# Fitting a minibinder to a PAS domain

How does a small protein grip a surface that is both greasy and charged? Our target, a PAS domain-containing protein from Rhodospirillales, presents hydrophobic side chains among acidic and basic ones. A binder must cover the hydrophobic groups while getting along with their charged neighbours.

Target: MVHISTIGQKLYSNYMIDSSLDWLPDGATFPVARQEGDIALCRSPVCLELVRYWQGLAARSGGRPEWGQVRLIDLYKIATFLAVKDVIDDGTDFRNRFWGTGLTDALGFEGTNKRISAYEPASMRDAVHQRYTRIARTGLPEMLRGYIASMPGHEHVPFELVHLPLWGEGEGVRQIISAYQFGFVAEADED

Starting minibinder: MSEEVLEEFVKYFRKLVKAFRGEQPPSRKAPKKLIELVKKYGITKEEPEYVKDNFEELDEKYEGR

Co-folded model of the target and the binder:
Amino acid sequence: MVHISTIGQKLYSNYMIDSSLDWLPDGATFPVARQEGDIALCRSPVCLELVRYWQGLAARSGGRPEWGQVRLIDLYKIATFLAVKDVIDDGTDFRNRFWGTGLTDALGFEGTNKRISAYEPASMRDAVHQRYTRIARTGLPEMLRGYIASMPGHEHVPFELVHLPLWGEGEGVRQIISAYQFGFVAEADED
Amino acid sequence: MSEEVLEEFVKYFRKLVKAFRGEQPPSRKAPKKLIELVKKYGITKEEPEYVKDNFEELDEKYEGR
Repeated sequence: MVHISTIGQKLYSNYMIDSSLDWLPDGATFPVARQEGDIALCRSPVCLELVRYWQGLAARSGGRPEWGQVRLIDLYKIATFLAVKDVIDDGTDFRNRFWGTGLTDALGFEGTNKRISAYEPASMRDAVHQRYTRIARTGLPEMLRGYIASMPGHEHVPFELVHLPLWGEGEGVRQIISAYQFGFVAEADED
Repeated sequence: MSEEVLEEFVKYFRKLVKAFRGEQPPSRKAPKKLIELVKKYGITKEEPEYVKDNFEELDEKYEGR
């Protein structure tokens, strides 16, 4: 069992809005997934709030909620921890339309308008791209848990994350809305 | 909700809407201020629904204030 350090959710506060700034260096600054699964496994309050909202929309839309049904007034309380990606290039890439400031603080980069294809390092980029491509293709929500490594060898912030698809005018998934809860460790079921 | 509180709510909600549209980076203040306004002034669930339903009108009314 990896010992969890709880030295604060704001250790990674680094807001980078200058377009001349490079992406974060190679290494452990992106989330590392440890568990993936159905959103029924979601436990964190922030992620559950988004899941329940999405499920309410899905119930009124035949299981395929649309981006146009999302009302920001319903979500402003958790907006700091939301991300929204547009599906672009016929489903081959994804761009952050919205990147909550809590994500910037926790992950150490400002993701607004960045594309997954530009993420570094390549192994993280490929893993994230594969996950988003799968969600866009299948239309199935996903839950993840893992840790963030933002400084070499020193600190790891646990997280829970959900990705929820939203359909657009052309019958395909056109956005993926996500919520993160940092500092969350679900009580493990004994295996 | 008083006119002053409503105007302030719309001001911060506009910032969040613009960020959600990708027109500007997200404001660090806006989500916190919206939550603070609801808590401090006891704004009911219906008042955020009123803003949601009337946002374009309210946005024009309070623009530049």

The binder's first helix lies against target Leu72, Ile73 and Phe98, a loop reaches Asp105, the second helix meets Tyr76, and the third faces Arg71 and Ile73. Below, residues numbered up to 65 are the binder's, and all higher numbers are the target's.

Every structure and every verdict on binding here is computed, and none is measured. Each mutant is built on the running best and compared with it.

## 1. Position 48

Problem: With leucine in place of Pro48, can the mutant out-bind the starting design in the prediction?

Solution: Yes, by a wide margin, and it becomes the running best. Both residues rest against target Ile73, but leucine is larger and suits a helix, so it probably covers that hydrophobic side chain better. The gain comes even though Lys52 loses its salt bridge to target Asp74.

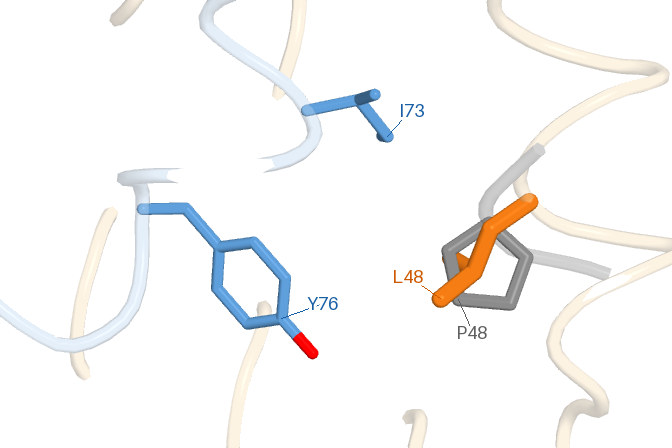
Leucine in place of Pro48 near target Ile73 and Tyr76, with the old side chain gray, the new one orange and target residues blue. Throughout, dashed lines are the polar contacts of just the one model drawn; the text follows the consensus of the predictions, so the two can differ.

## 2. Position 28

Problem: Is lysine in place of Arg28 favourable or unfavourable for predicted binding?

Solution: Strongly unfavourable. Arginine lies against target Thr101 and forms a salt bridge with Asp105, whereas the mutant cannot be placed reliably on the target. Lysine keeps the positive charge, so charge alone cannot explain this.

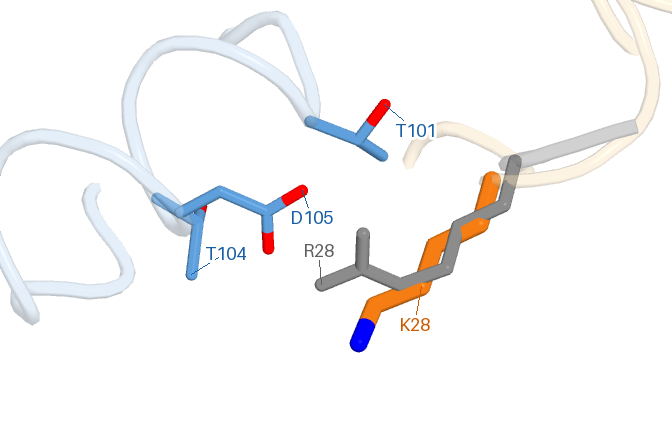
Lysine in place of Arg28, with target Thr101, Thr104 and Asp105.

## 3. Positions 25 and 26

Problem: Does modelled binding survive lysine in place of Pro25 together with alanine in place of Pro26?

Solution: Yes, and it improves, so both mutations join the running best. Pro25 only grazes target Thr112, while lysine settles against both Thr112 and Glu110. Alanine keeps the contact with Phe98. A long, positive side chain plausibly suits the acidic Glu110, but we cannot divide the credit between the mutations.

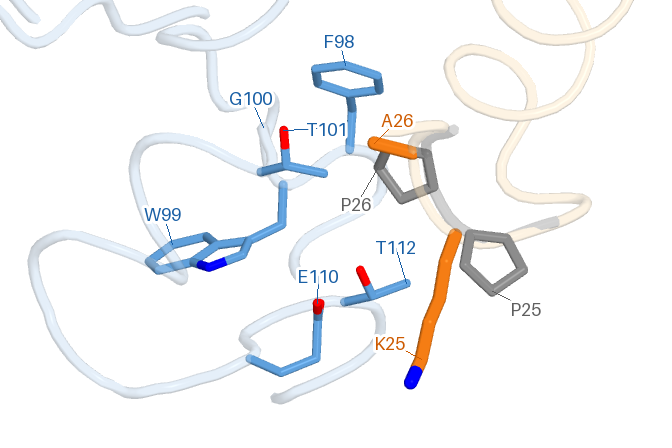
Lysine in place of Pro25 and alanine in place of Pro26, with target Phe98, Glu110 and Thr112.

## 4. Position 19

Problem: Can isoleucine in place of Ala19 beat the running best in predicted binding?

Solution: No, it falls far short. Alanine sits against target Phe98, and with isoleucine no dependable arrangement of the complex emerges. There may be too little room for a branched side chain.

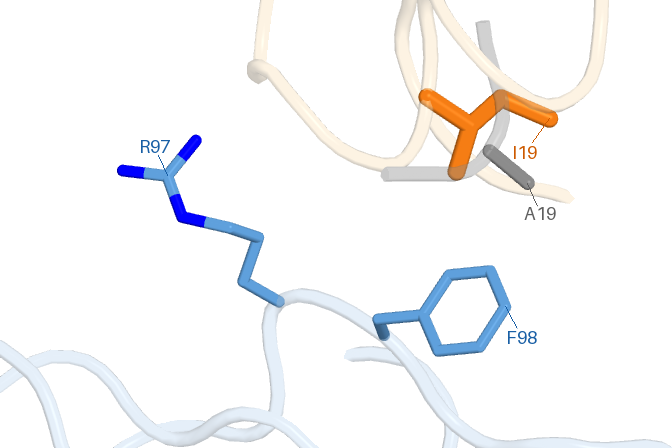
Isoleucine in place of Ala19, with target Arg97 and Phe98.

## 5. Position 28

Problem: Is glutamine in place of Arg28 expected to help or hurt binding?

Solution: It hurts badly. Glutamine still touches target Thr101 but, being neutral, forms no salt bridge with Asp105. Phe20 also loses touch with target Ala79 and Leu82. The missing charge pair probably contributes, though lysine's result suggests that more is involved.

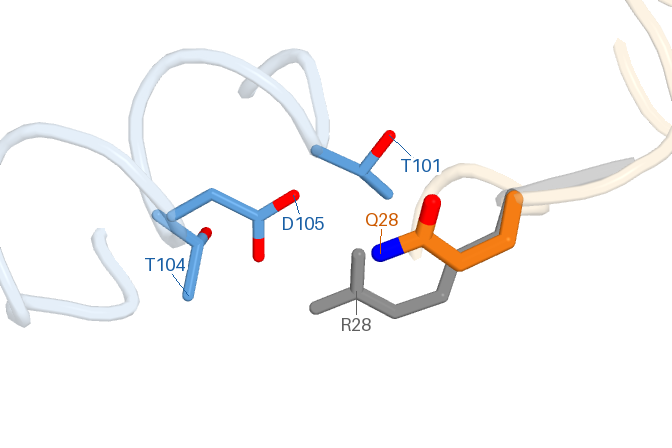
Glutamine in place of Arg28, with target Thr101, Thr104 and Asp105.

## 6. Position 28

Problem: Does predicted binding come through intact with leucine in place of Arg28?

Solution: No, it weakens sharply, and the binder's placement becomes uncertain. Leucine has neither arginine's reach nor any polar group to offer target Asp105, which is a likely handicap.

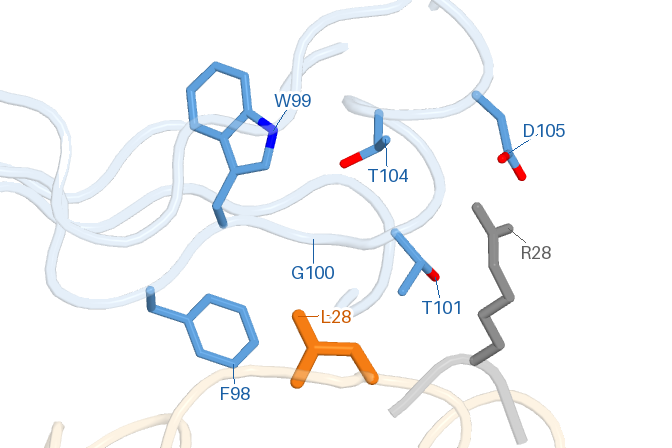
Leucine in place of Arg28, with target Phe98, Thr101 and Asp105.

## 7. Positions 16 and 52

Problem: Can valine in place of Leu16, with isoleucine in place of Lys52, out-bind the running best in the model?

Solution: No, it falls well short. In the running best, Leu16 touches target Tyr76, and Lys52 lies along Arg71 and Ile73. The mutant gives no trustworthy complex to inspect. Valine shortens a hydrophobic contact, and both newcomers branch close to the backbone, which helices tend to dislike. Either could be responsible.

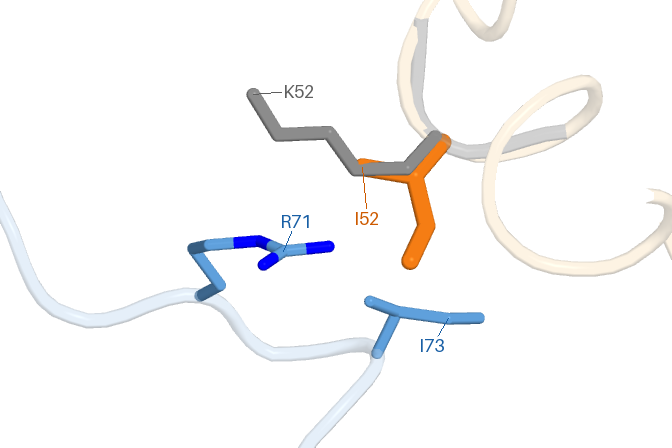
Isoleucine in place of Lys52, laid onto the earlier design's pose beside target Arg71 and Ile73.

## 8. Position 20

Problem: State whether tyrosine in place of Phe20 is favourable or unfavourable for computed binding.

Solution: Very unfavourable. Phenylalanine nestles among target Leu72, Ala79, Leu82, Val84 and Phe98. Tyrosine gives up Ala79 and Leu82 and meets Trp67. Its hydroxyl finds no hydrogen bond to the target, and burying an unpaired polar group in so greasy a pocket is probably costly.

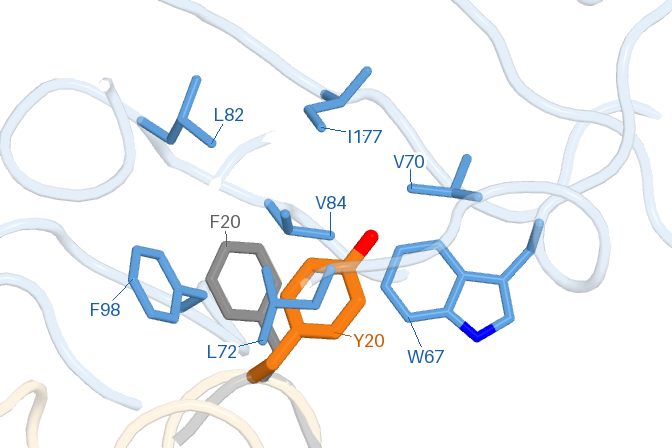
Tyrosine in place of Phe20, among target Trp67, Leu72, Leu82, Val84 and Phe98.

## 9. Position 52

Problem: Does modelled binding survive glutamine in place of Lys52?

Solution: Yes, and it improves, giving a new running best. Lysine holds a positive charge close to target Arg71, which is also positive. Glutamine keeps the packing against Arg71 and Ile73, removes that likely repulsion, and hydrogen-bonds to the Ile73 backbone. Elsewhere, Leu16 gains target Leu72 and Phe98, while Phe20 lets go of Ala79 and Leu82.

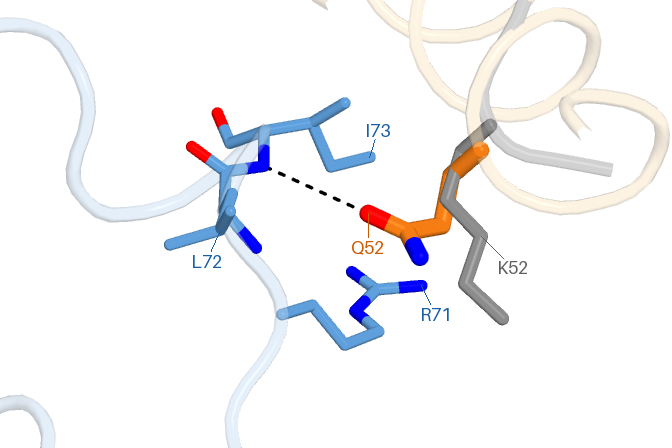
Glutamine in place of Lys52, with target Arg71, Leu72 and Ile73.

## 10. Position 13

Problem: Can tryptophan in place of Phe13 surpass the running best in predicted binding?

Solution: No, it ties, so phenylalanine stays. The larger ring keeps target Leu72 and Ile73 and adds Tyr76. However, Val38 loses Tyr76, Leu16 loses Phe98, and Gln52 loses its hydrogen bond. The gains and losses may simply cancel.

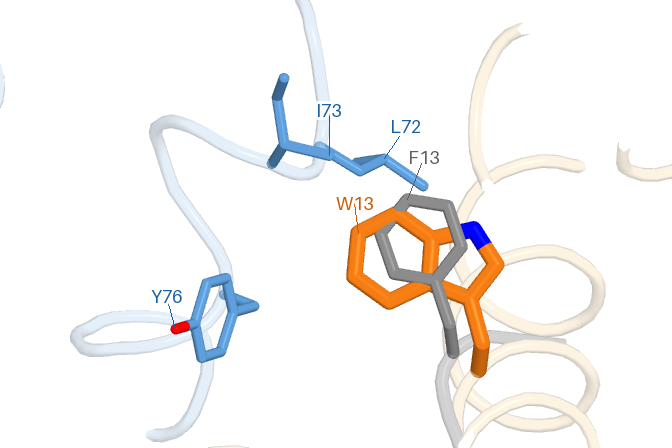
Tryptophan in place of Phe13, with target Leu72, Ile73 and Tyr76.

## 11. Position 52

Problem: Is aspartate in place of Gln52 favourable or unfavourable for predicted binding?

Solution: Neither; it looks neutral, and glutamine stays. Aspartate still touches target Arg71 and Ile73, trading the backbone hydrogen bond for a salt bridge to Arg71. Leu16 slips off Phe98. Apparently that particular hydrogen bond is replaceable.

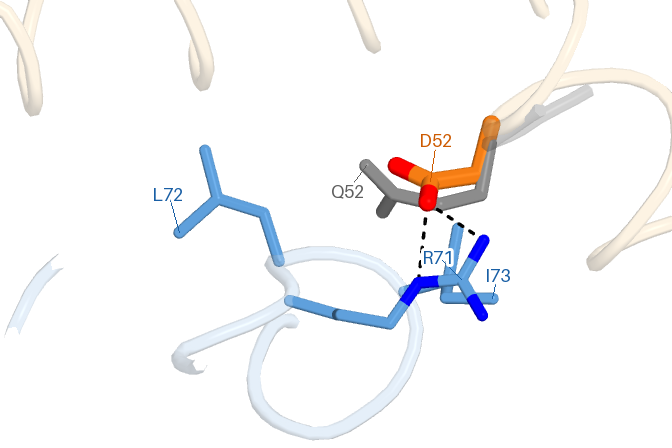
Aspartate in place of Gln52, with target Arg71, Leu72 and Ile73.

## 12. Position 34

Problem: Is binding expected to stay intact with glutamine in place of Leu34?

Solution: No, it weakens. Both side chains touch target Tyr76, but a polar amide probably covers the ring less well than leucine does. Other changes may contribute: Leu16 loses Phe98, and Glu49 approaches the like-charged Asp74 of the target.

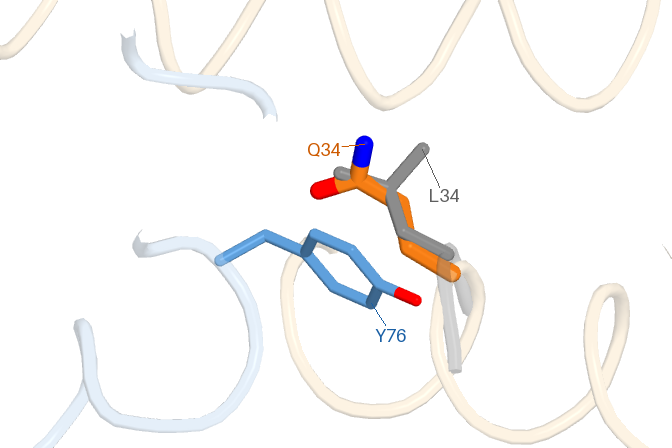
Glutamine in place of Leu34, beside target Tyr76.

## 13. Position 52

Problem: With glutamate in place of Gln52, can the mutant out-bind the running best in the prediction?

Solution: No, it ties, and we keep glutamine. Glutamate retains glutamine's contacts, adding packing and a backbone hydrogen bond at target Leu72. Lys45 pairs with target Asp74, while Leu16 loses Phe98. Since glutamine, aspartate and glutamate fare alike, the earlier gain probably owes most to removing lysine's positive charge.

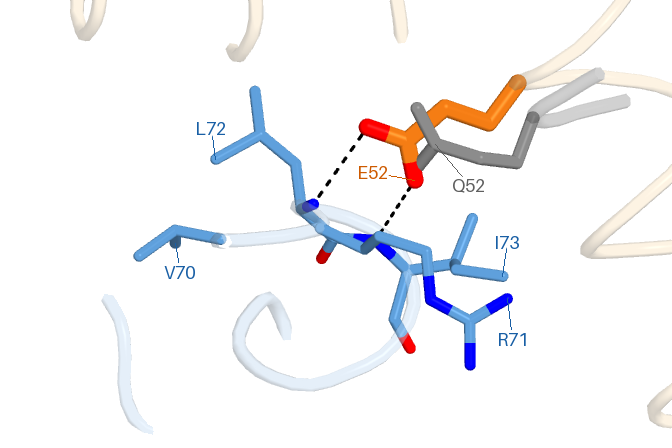
Glutamate in place of Gln52, with target Arg71, Leu72 and Ile73.

## 14. Position 26

Problem: Does valine in place of Ala26 help or hurt computed binding?

Solution: Neither, so alanine remains. Valine extends the contact from target Phe98 to Trp99 and Gly100. Meanwhile the first helix rearranges its contacts: Phe20 gains Val70, but Leu16 loses Tyr76 and Phe98, and Val17 loses Leu72. Extra packing in the loop seems to be paid for in the helix.

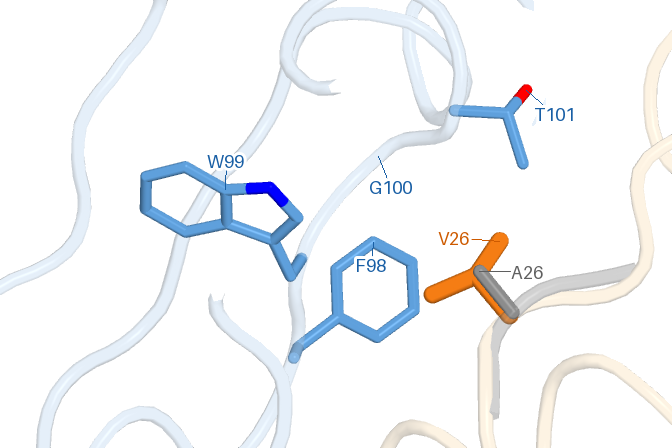
Valine in place of Ala26, with target Phe98, Trp99 and Gly100.

## 15. Position 28

Problem: Does predicted binding survive lysine in place of Arg28, now that the running best carries Lys25, Ala26 and Gln52?

Solution: Yes, intact, though with no gain, so arginine stays. Lysine reproduces both the contact with target Thr101 and the salt bridge to Asp105. The same mutation was very costly in mutant 2. Perhaps the altered loop positions lysine better, or the improved interface is more forgiving; the contacts do not tell us which.

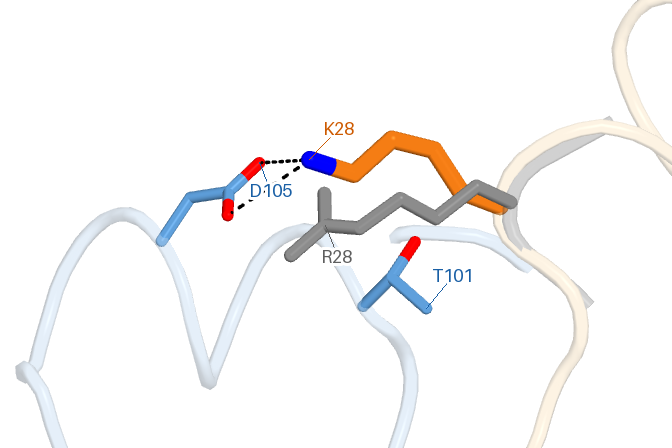
Lysine in place of Arg28, with target Thr101 and Asp105.

## 16. Positions 48 and 52

Problem: Can proline in place of Leu48, with lysine in place of Gln52, beat the running best in modelled binding?

Solution: No, it falls far short. Proline makes no lasting contact where leucine covered target Ile73. Lysine gains a salt bridge to Asp74 and a backbone hydrogen bond to Arg71, but loses glutamine's bond to Ile73. Leu16 and Phe20 shed contacts too, although Phe20 regains Ala79 and Leu82. Each mutation reverses one that helped on its own, so both probably contribute.

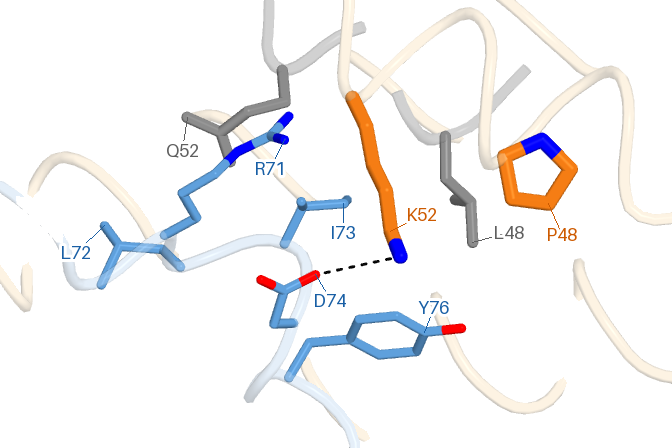
Proline in place of Leu48 and lysine in place of Gln52, with target Arg71, Ile73 and Asp74.

## 17. Positions 13 and 31

Problem: State whether tyrosine in place of Phe13, with valine in place of Pro31, is favourable or unfavourable for predicted binding.

Solution: Neither; the pair looks neutral and is not kept. Tyrosine retains target Leu72 and Ile73 and, unlike tyrosine at position 20, finds a hydrogen-bond partner, the Ile73 backbone. Valine leans on Lys77, where proline only brushed Tyr76, Ala79 and Thr80. Ile35 and Val38 lose Tyr76. The tie could conceal opposing effects.

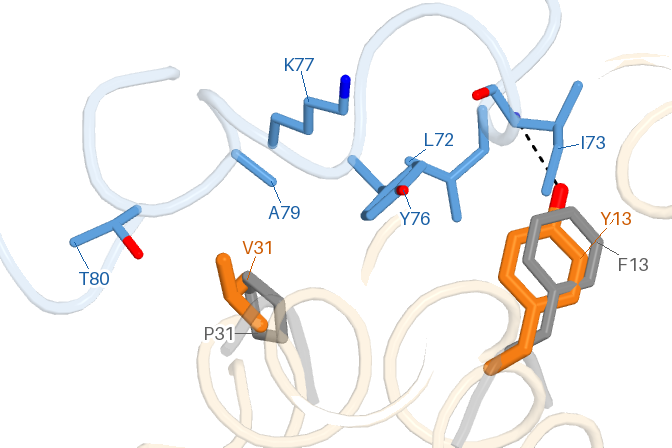
Tyrosine in place of Phe13 and valine in place of Pro31, with target Leu72, Ile73, Tyr76 and Lys77.

## 18. Position 45

Problem: Does computed binding survive glutamate in place of Lys45?

Solution: Yes, essentially unchanged, and lysine stays. Neither residue holds a steady contact with the target, which probably explains why reversing the charge matters so little.

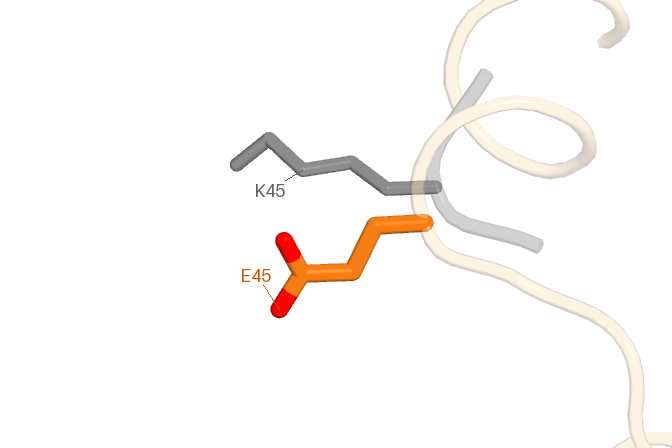
Glutamate in place of Lys45, with no target residue close enough to draw.

## What this target wants

The best design overall is mutant 9, carrying Lys25, Ala26, Leu48 and Gln52. Its interface is modelled with confidence, and it is predicted to bind far better than the start.

Final minibinder: MSEEVLEEFVKYFRKLVKAFRGEQKASRKAPKKLIELVKKYGITKEELEYVQDNFEELDEKYEGR

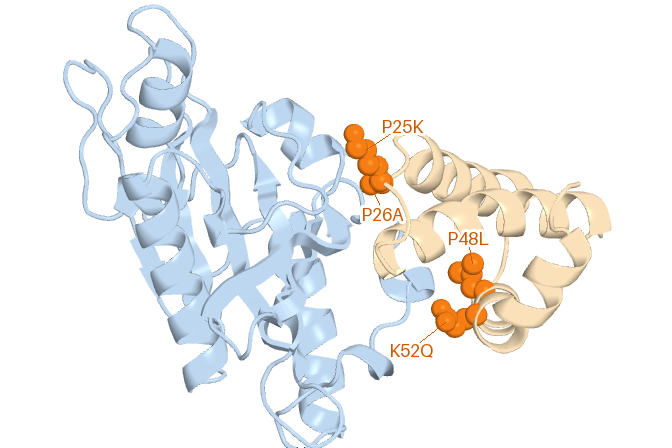
The final complex, with the target pale blue, the binder pale orange and side chains that differ from the start as orange spheres.

The predictions favour a hydrophobic centre with carefully fitted side chains. Phe20 fills the pocket formed by target Trp67, Leu72, Val84 and Phe98, and small Ala19 lies against Phe98. Position 13 accommodates aromatic rings over Leu72 and Ile73, with Leu16 alongside. Leucine suits position 48, against Ile73, and position 34, against Tyr76.

Around that centre, they favour a positive residue at 28 for target Asp105, with arginine the more dependable choice. Lys25 and Ala26 help as a pair. Position 52, beside target Arg71, does equally well with glutamine, aspartate or glutamate.

They disfavour a hydroxyl at 20, branched bulk at 19, an uncharged residue at 28, a polar amide at 34, proline at 48 and lysine at 52. Simply enlarging the side chain at 13 or 26 brings no predicted gain.